# Designing an antibody Fv against an AraC family transcriptional regulator from a Chitinophagaceae bacterium

Target sequence: MTIQEFKELDRTQQIMKFFSGVEVGKFEQDGILTECKQVDDFFVEYKIKITDYYQLGMECHSDTNLLAKYISPNQHIQSGNTGIR

Starting Fv, numbered sequentially along each chain: VH: EVQLVESGGGLVQPGGSLRLSCAASGYTFSFGNMHWVRQAPGKGLEWVGMIIPLDGDTRFNPNFKDRFTISADTSKNTAYLQMNSLRAEDTAVYYCATEDIFRPIVDYWGQGTLVTVSS VL: DIQMTQSPSSLSASVGDRVTITCKSSQSILNDFSGLDLLAWYQQKPGKAPKLLIYWAFVLQSGVPSRFSGSGSGTDFTLTISSLQPEDFATYYCQQGRNPPLTFGQGTKVEIK

Modelled complex:
């Protein structure tokens, strides 16, 4: 499916389609967890705030510029709760 | 592959203490929450509590929070269950299990460690 | 707390039978953001850890045979085994993940007839 077709799905369908995708990586910064998956020919990031498990939403990307952060997992210096990756 | 290995179970007298360990591998420890679940002989599953390793915050089944504590050492990829003032009814197999935060679900379980509280 | 009630507590069945287990929650376990029920099903064999079968009420975990299926919404959920196999004799638990404390049904033991 295309990015436009994905954006027209309801949220339940988007979440299910996202989790069928291929894992690119996970990233944490300032208490926000992000999982990135490749869905067909585009990328989707699913974001969650850890303090209350609040789902912040999904973002779709057609380019690969965002993928650099998943190649070298970050260790957070500014976070009060730093995990080792 | 995700692996969880519980240890520290054994025989302990009533009123005693025991610390269980859960060594985790095969995933980024800080991206998974850790749960403790117990099962008394011939009984069902009972949730004990959980820890969020990123901030050290915990959630407990109210029945246990006064006697049990949960901690984690992210440098060792290990969660702990400290059990104090143990009673005969605490005799159970204790499992640790991971939560995939993004779904969320508790998806991978260790094989458990037996705690026997008996005179 | 959200209570989970399974039915039946036990059943006897033969290989090839269709088996249905129900689970009721004391209140809705729907996640408002996703629109998905936070209901999981586990299989446990004697002396073994529980194994995740189904999450979000109906999604099969990777590696789980397609004879397992889940259905239901809101407070009423069903696990179905379409054609029971020898390796399916076990105890099955439902579990809600909506609110701590996480709670399990009391279990349903599926025994050989």
């Amino acid at each position: 499916m295309t990015i436009q077709e994905f954006k027209e799905l309801d949220r339940t369908q988007q979440i299910m389609k996202f989790f069928s995708g291929v894992e690119v990586g996970k990233f944490e910064q300032d208490g926000i967890l992000t999982e990135c998956k490749q869905v067909d020919d585009f990328f989707v990031e699913y974001k969650i705030k850890i303090t209350d498990y609040y789902q912040l939403g999904m973002e779709c990307h057609s380019d690969t510029n965002l993928l650099a952060k998943y190649i070298s997992p970050n260790q957070h210096i500014q976070s009060g709760n730093t995990g080792i990756r | 592959e995700v692996q969880l290995v519980e240890s520290g179970g054994g025989l302990v007298q009533p009123g005693g203490s025991l610390r269980l360990s859960c060594a985790a591998s095969g995933y980024t420890f800080s991206f998974g929450n850790m749960h403790w679940v117990r099962q008394a002989p011939g009984k069902g599953l009972e949730w004990v509590g959980m820890i969020i390793p990123l901030d050290g915050d915990t959630r407990f089944n109210p029945n246990f929070k006064d006697r049990f504590t949960i901690s984690a050492d992210t440098s060792k990829n290990t969660a702990y269950l400290q059990m104090n003032s143990l009673r005969a009814e605490d005799t159970a197999v204790y499992y640790c299990a991971t939560e995939d935060i993004f779904r969320p679900i508790v998806d991978y379980w260790g094989q458990g460690t037996l705690v026997t509280v008996s005179s | 707390d959200i209570q989970m009630t399974q039915s039946p507590s036990s059943l006897s069945a033969s290989v090839g039978d269709r088996v249905t287990i129900t689970c009721k929650s004391s209140q809705s376990i729907l996640n408002d953001f996703s629109g998905l029920d936070l209901l999981a099903w586990y299989q446990q064999k004697p002396g073994k850890a529980p194994k995740l079968l189904i999450y979000w009420a109906f999604v099969l975990q990777s590696g789980v045979p397609s004879r397992f299926s889940g259905s239901g919404s809101g407070t009423d959920f069903t696990l179905t085994i379409s054609s029971l196999q020898p390796e399916d004799f076990a105890t099955y638990y439902c579990q809600q993940g909506r609110n701590p404390p996480l709670t399990f049904g009391q279990g349903t033991k599926v025994e050989i007839k």

All structures and binding outcomes here are computed, not measured.

## Round 1

With the starting design as the reference, what does light Ser34Pro do in CDR-L1?

Prediction: It ranks far worse, with no reliable binding pose. Ser34 makes a backbone hydrogen bond to target Thr12. Proline lacks an amide hydrogen and restricts the backbone, either of which could disrupt that arrangement.

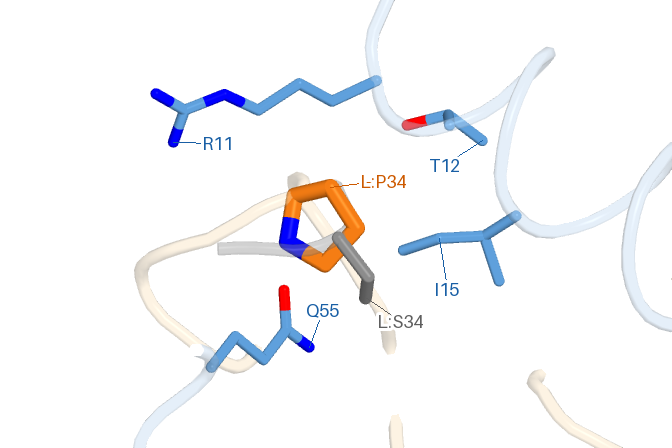
Light Ser34Pro near target Arg11, Thr12, Ile15 and Gln55, with the old side chain gray, the new orange and the target blue. These views use one predicted model apiece and draw its polar contacts as dashes; the text counts only contacts that most of the models share.

## Round 2

How does heavy Phe102Asp fare in CDR-H3?

Prediction: It comes out far behind, and its placement is uncertain. Phe102 rests against target Phe19, Leu33, Glu35, Tyr46, Ile48 and their neighbors. A carboxylate probably suits neither this largely hydrophobic patch nor the nearby glutamate.

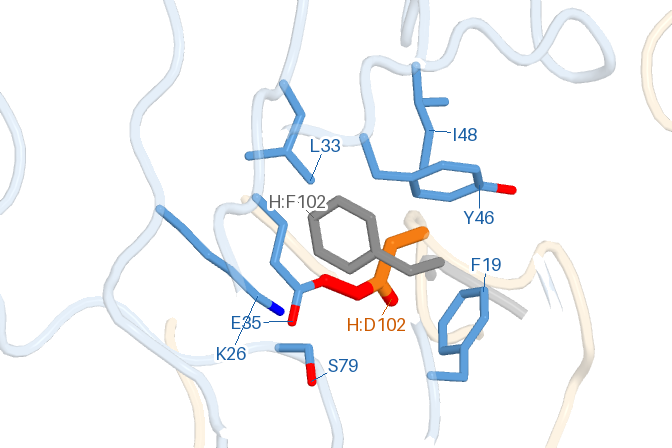
Heavy Phe102Asp with target Phe19, Leu33, Glu35, Tyr46 and Ile48.

## Round 3

What follows from heavy Phe31Pro in CDR-H1?

Prediction: The ranking is essentially unchanged. Phe31 lies along target Lys26, Phe27, Glu28 and Leu33. In a shifted pose, proline keeps Lys26 and meets Ile77 and Thr82, which may compensate.

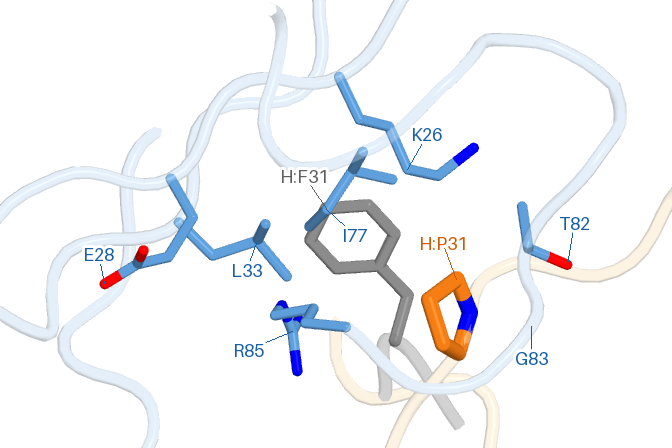
Heavy Phe31Pro with target Lys26, Glu28, Leu33, Ile77 and Thr82.

## Round 4

What is the effect of light Ser34Gly?

Prediction: Predicted affinity is lower. The backbone hydrogen bond to target Thr12 survives, so the contacts offer no explanation. Glycine may make the loop too flexible.

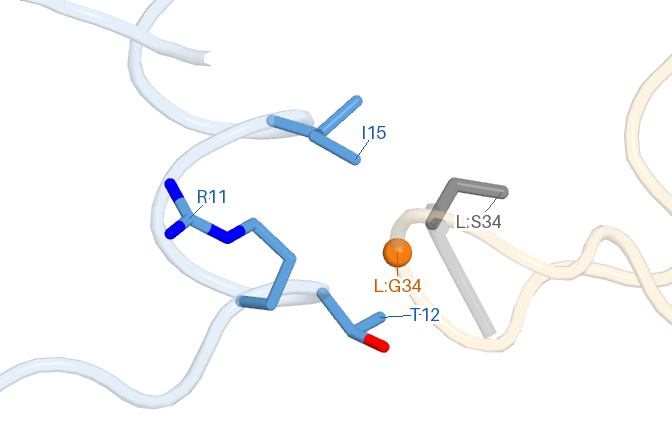
Light Ser34Gly with target Arg11, Thr12 and Ile15.

## Round 5

How does light Asn31Asp + Gly35Glu + Phe58Ser compare?

Prediction: It ranks far worse. The pose moves, and position 31 loses its faint touch on target Gln55, while Glu35, like the glycine, only grazes target Thr12. In CDR-L2, serine gives up Phe58's packing on target Met16. No single swap can be blamed.

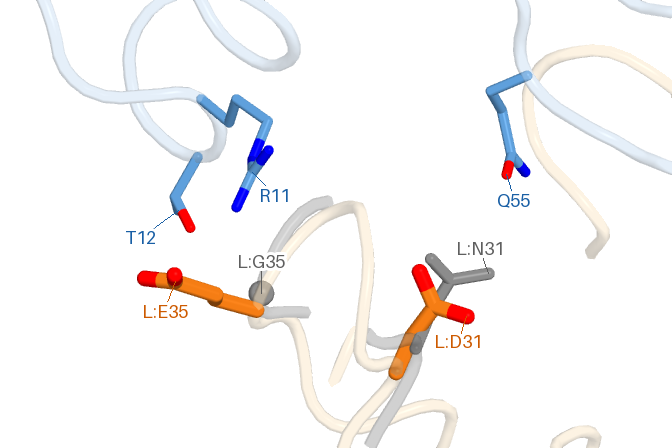
Light Asn31Asp + Gly35Glu with target Arg11, Thr12 and Gln55.

## Round 6

What happens with light Ser34Trp?

Prediction: The swap is predicted to diminish binding. Tryptophan keeps the bond to target Thr12, packs against Ile15 and Tyr46, and hydrogen-bonds to Tyr46. However, the pose shifts and the heavy chain loses contacts with target Tyr53, Glu28 and Phe19. The bulky ring seems to gain locally at a cost elsewhere.

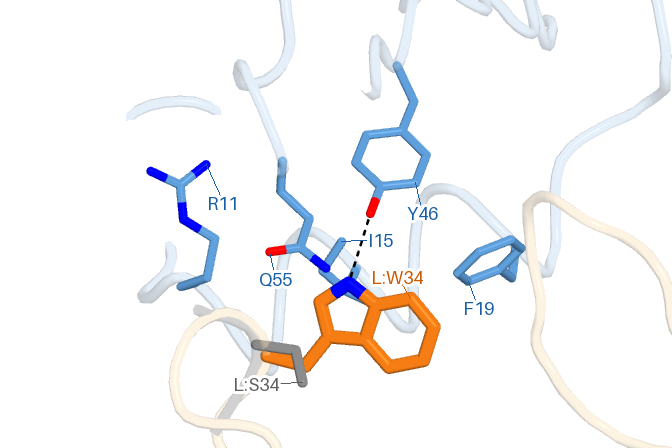
Light Ser34Trp with target Arg11, Ile15, Tyr46 and Gln55.

## Round 7

Where does heavy Gly56Arg + Arg59Phe + Phe102Tyr rank?

Prediction: It falls far behind, with no dependable pose. In CDR-H2, Gly56 has no stable contact and Arg59 only brushes target Thr51. Adding a hydroxyl at the closely packed position 102 is a plausible cause, but the swaps cannot be separated.

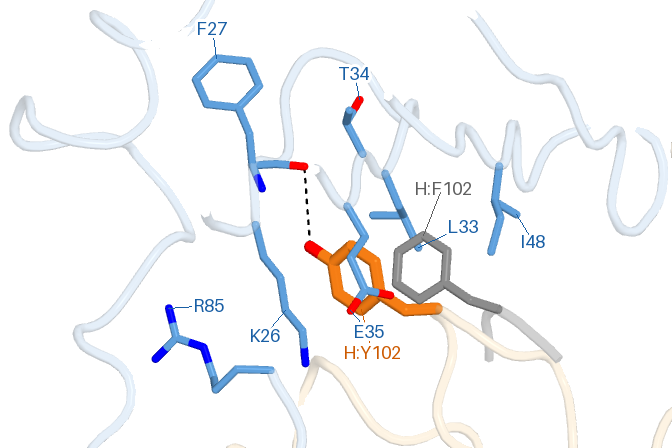
Heavy Phe102Tyr with target Lys26, Leu33, Glu35 and Ile48.

## Round 8

What does heavy Thr28Ala do in CDR-H1?

Prediction: It ranks level with the reference. Threonine has no lasting contact, and alanine just grazes target Gln78. A salt bridge appears between heavy Asp107 and target Arg85 without evident benefit.

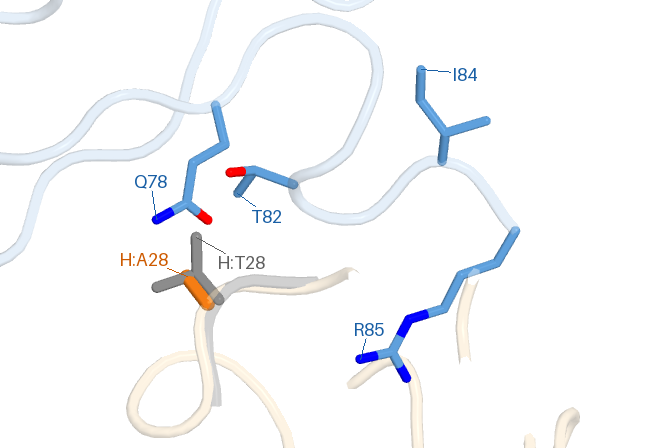
Heavy Thr28Ala with target Gln78, Thr82, Ile84 and Arg85.

## Round 9

How does heavy Phe31Glu fare?

Prediction: Predicted affinity is about the same. Of the ring's partners, glutamate keeps only target Leu33, while the pose shifts and heavy Ile101 gains target Ile50. As with proline, the aromatic ring appears dispensable.

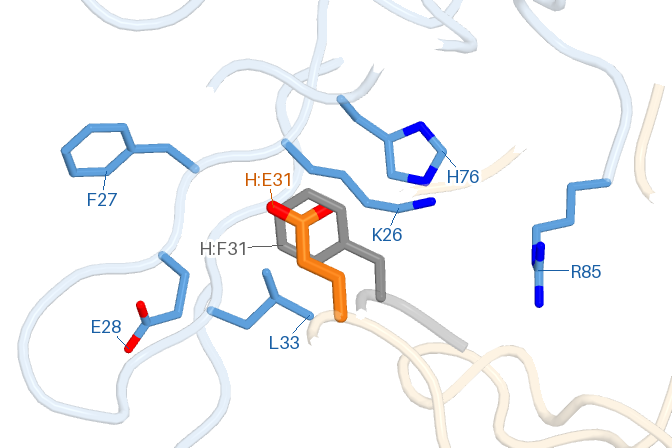
Heavy Phe31Glu with target Lys26, Phe27, Glu28 and Leu33.

## Round 10

What comes of heavy Phe102Lys?

Prediction: It ranks far worse, and the complex is poorly defined. Lysine could in principle pair with target Glu35, yet it fares like aspartate. The patch around target Leu33, Tyr46 and Ile48 apparently resists either charge.

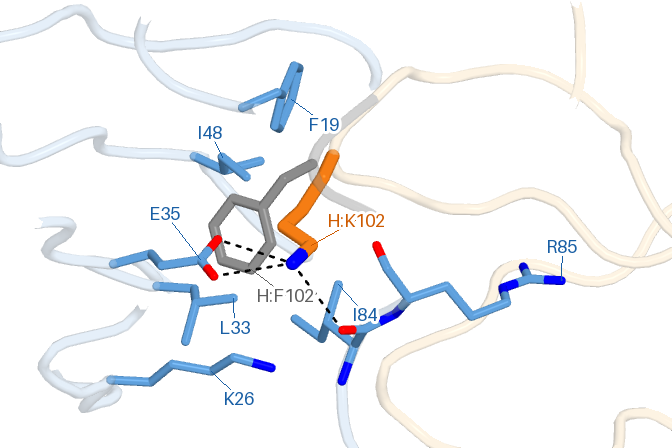
Heavy Phe102Lys with target Phe19, Leu33, Glu35 and Ile48.

## Round 11

What does light Leu36Phe do in CDR-L1?

Prediction: It comes out behind. Leucine packs against target Thr12, and phenylalanine also reaches Ile15 and Met16. But light Phe33 loses Ile15 and light Phe58 loses Met16, suggesting that the ring displaces its neighbors. New heavy-chain bonds to target Arg85 do not make up the difference.

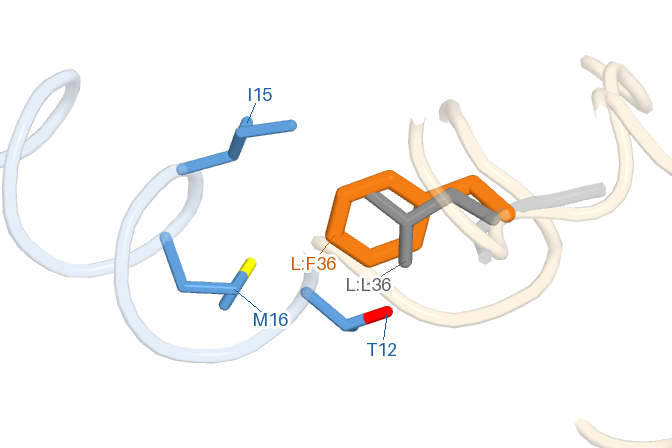
Light Leu36Phe with target Thr12, Ile15 and Met16.

## Round 12

And light Leu36Ala?

Prediction: Predicted affinity is much lower, with no trustworthy pose. Alanine is probably too short to replace leucine against target Thr12 or to support the loop. Together with round 11, this suggests that a medium size fits best.

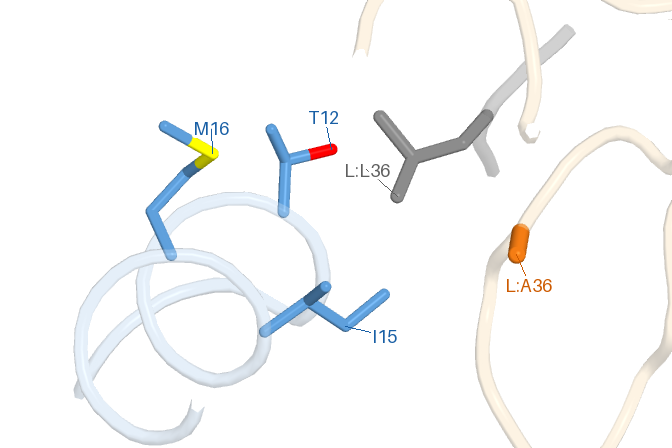
Light Leu36Ala with target Thr12, Ile15 and Met16.

## Round 13

How does light Asn31Thr compare?

Prediction: It ranks worse. The light touch on target Gln55 disappears and the pose shifts. So small a contact explains little, and branching at threonine may also alter the loop.

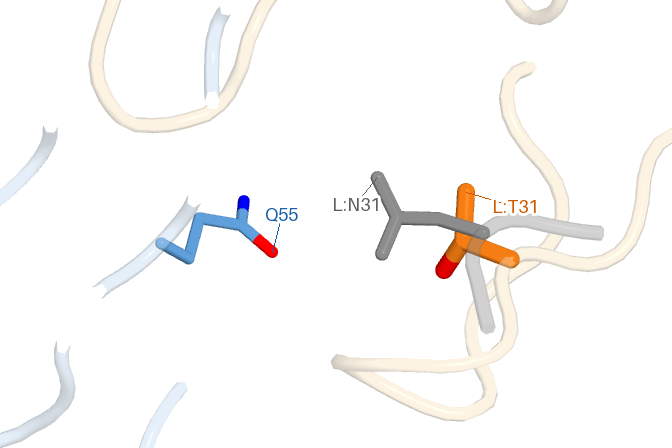
Light Asn31Thr with target Gln55.

## Round 14

What is the effect of heavy Pro104Arg in CDR-H3?

Prediction: It comes out ahead and becomes the reference. Proline has no steady contact, whereas arginine brushes target Tyr53. The pose shifts, bringing light Trp56 and Val59 onto target Met16, though heavy Arg103 nears the like-charged target Lys37. The gain may owe more to this repositioning than to arginine's own contact.

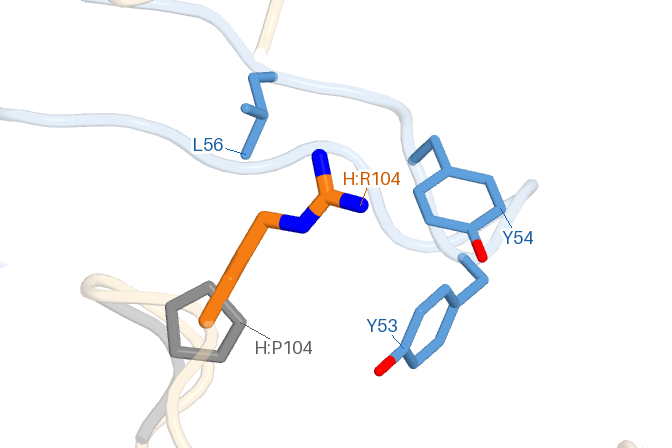
Heavy Pro104Arg with target Tyr53, Tyr54 and Leu56.

## Round 15

What follows from light Val59Thr in CDR-L2?

Prediction: The swap is predicted to diminish binding. Valine packs against target Met16, and threonine loses that contact. The two are similar in shape, so replacing a methyl with a hydroxyl is the likely cost.

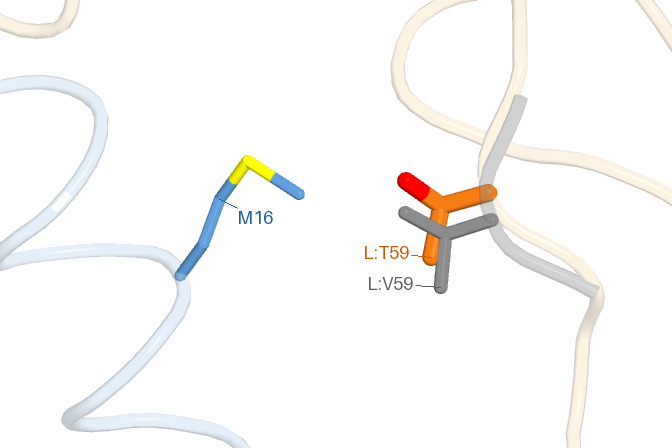
Light Val59Thr with target Met16.

## Round 16

How does light Phe33Trp fare in CDR-L1?

Prediction: Predicted affinity is higher, and this design becomes the reference. In the preceding reference, phenylalanine contacts target Arg11, Tyr46 and Gly57. Tryptophan keeps these and adds Ile15, Gln55 and a backbone hydrogen bond to Arg11. Its larger ring probably fills the space between helix and strands more fully.

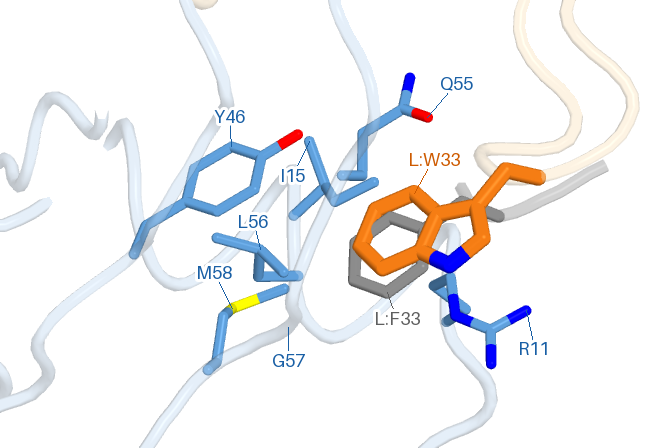
Light Phe33Trp with target Arg11, Ile15, Tyr46, Gln55 and Gly57.

## Round 17

What does heavy Phe102Leu + light Asn31Asp + light Ser34Lys do?

Prediction: The combination is predicted to boost binding, and all three swaps enter the reference. Leu102 covers less than phenylalanine but stays nonpolar against target Leu33, Glu35, Tyr46 and Ile48. Asp31 turns a faint touch on target Gln55 into a hydrogen bond. Lys34 keeps the backbone bond to target Thr12, packs against Ile15 and hydrogen-bonds to Tyr46 and Gln55.

This polar network may outweigh the lost contacts, including heavy Asn33's bond to target Tyr53, but no swap can be credited individually.

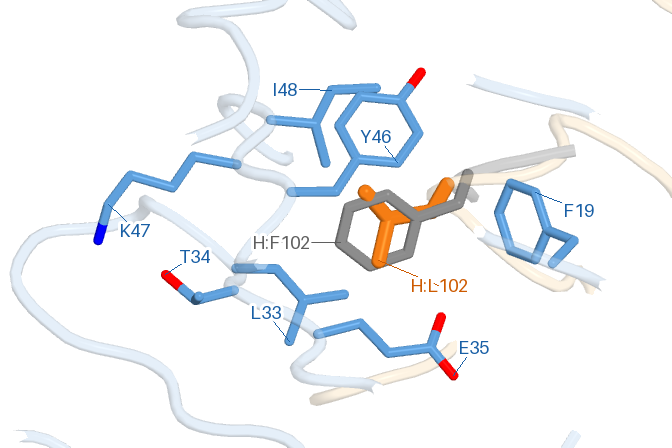
Heavy Phe102Leu with target Phe19, Leu33, Glu35, Tyr46 and Ile48.

## Round 18

Where does heavy Arg104Pro + light Trp33Phe + light Lys34Ser rank?

Prediction: It comes out far behind, so the reference stands. Proline loses arginine's packing on target Tyr53, phenylalanine loses Gly57, and serine keeps only the Thr12 bond. Light Asp31 also loses target Gln55, and light Trp56 loses Met16, although some heavy-chain contacts return. Heavy Leu102 and light Asp31 evidently cannot sustain the advantage alone.

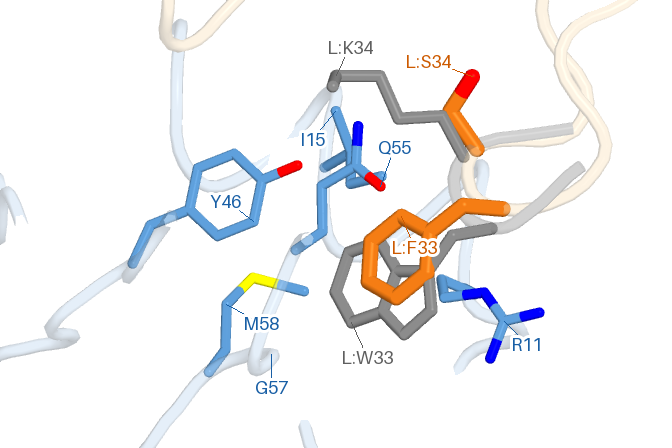
Light Trp33Phe + Lys34Ser with target Arg11, Ile15, Tyr46, Gln55 and Gly57.

## What this target wants

The best design comes from round 17 and ranks far better than the start, with a confidently predicted interface. It carries heavy Phe102Leu + Pro104Arg and light Asn31Asp + Phe33Trp + Ser34Lys.

Final sequence: VH: EVQLVESGGGLVQPGGSLRLSCAASGYTFSFGNMHWVRQAPGKGLEWVGMIIPLDGDTRFNPNFKDRFTISADTSKNTAYLQMNSLRAEDTAVYYCATEDILRRIVDYWGQGTLVTVSS VL: DIQMTQSPSSLSASVGDRVTITCKSSQSILDDWKGLDLLAWYQQKPGKAPKLLIYWAFVLQSGVPSRFSGSGSGTDFTLTISSLQPEDFATYYCQQGRNPPLTFGQGTKVEIK

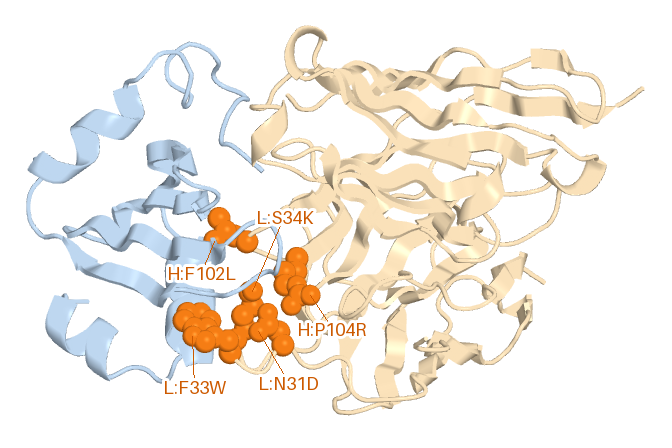
The final complex, with the target pale blue, the binder pale orange and the changed side chains as orange spheres.

On the heavy chain, the predictions favor leucine or phenylalanine at 102, against the target's strand residues Leu33, Tyr46 and Ile48. They favor arginine over proline at 104, which joins heavy Glu99 and Ile101 around target Tyr53. Heavy 28 and 31 tolerate the swaps tried.

On the light chain, they favor tryptophan at 33 between target Arg11 and Tyr46, leucine at 36 against target Thr12, and nonpolar Trp56 and Val59 over target Met16. Light Asp31 and Lys34 supply hydrogen bonds around target Gln55 and Tyr46, though their support comes only from combined swaps.

The predictions argue against charge at heavy 102, against proline, glycine or tryptophan at light 34, against alanine or phenylalanine at light 36, and against threonine at light 31 or 59. Extra contacts at one position do not seem to help when they cost packing elsewhere.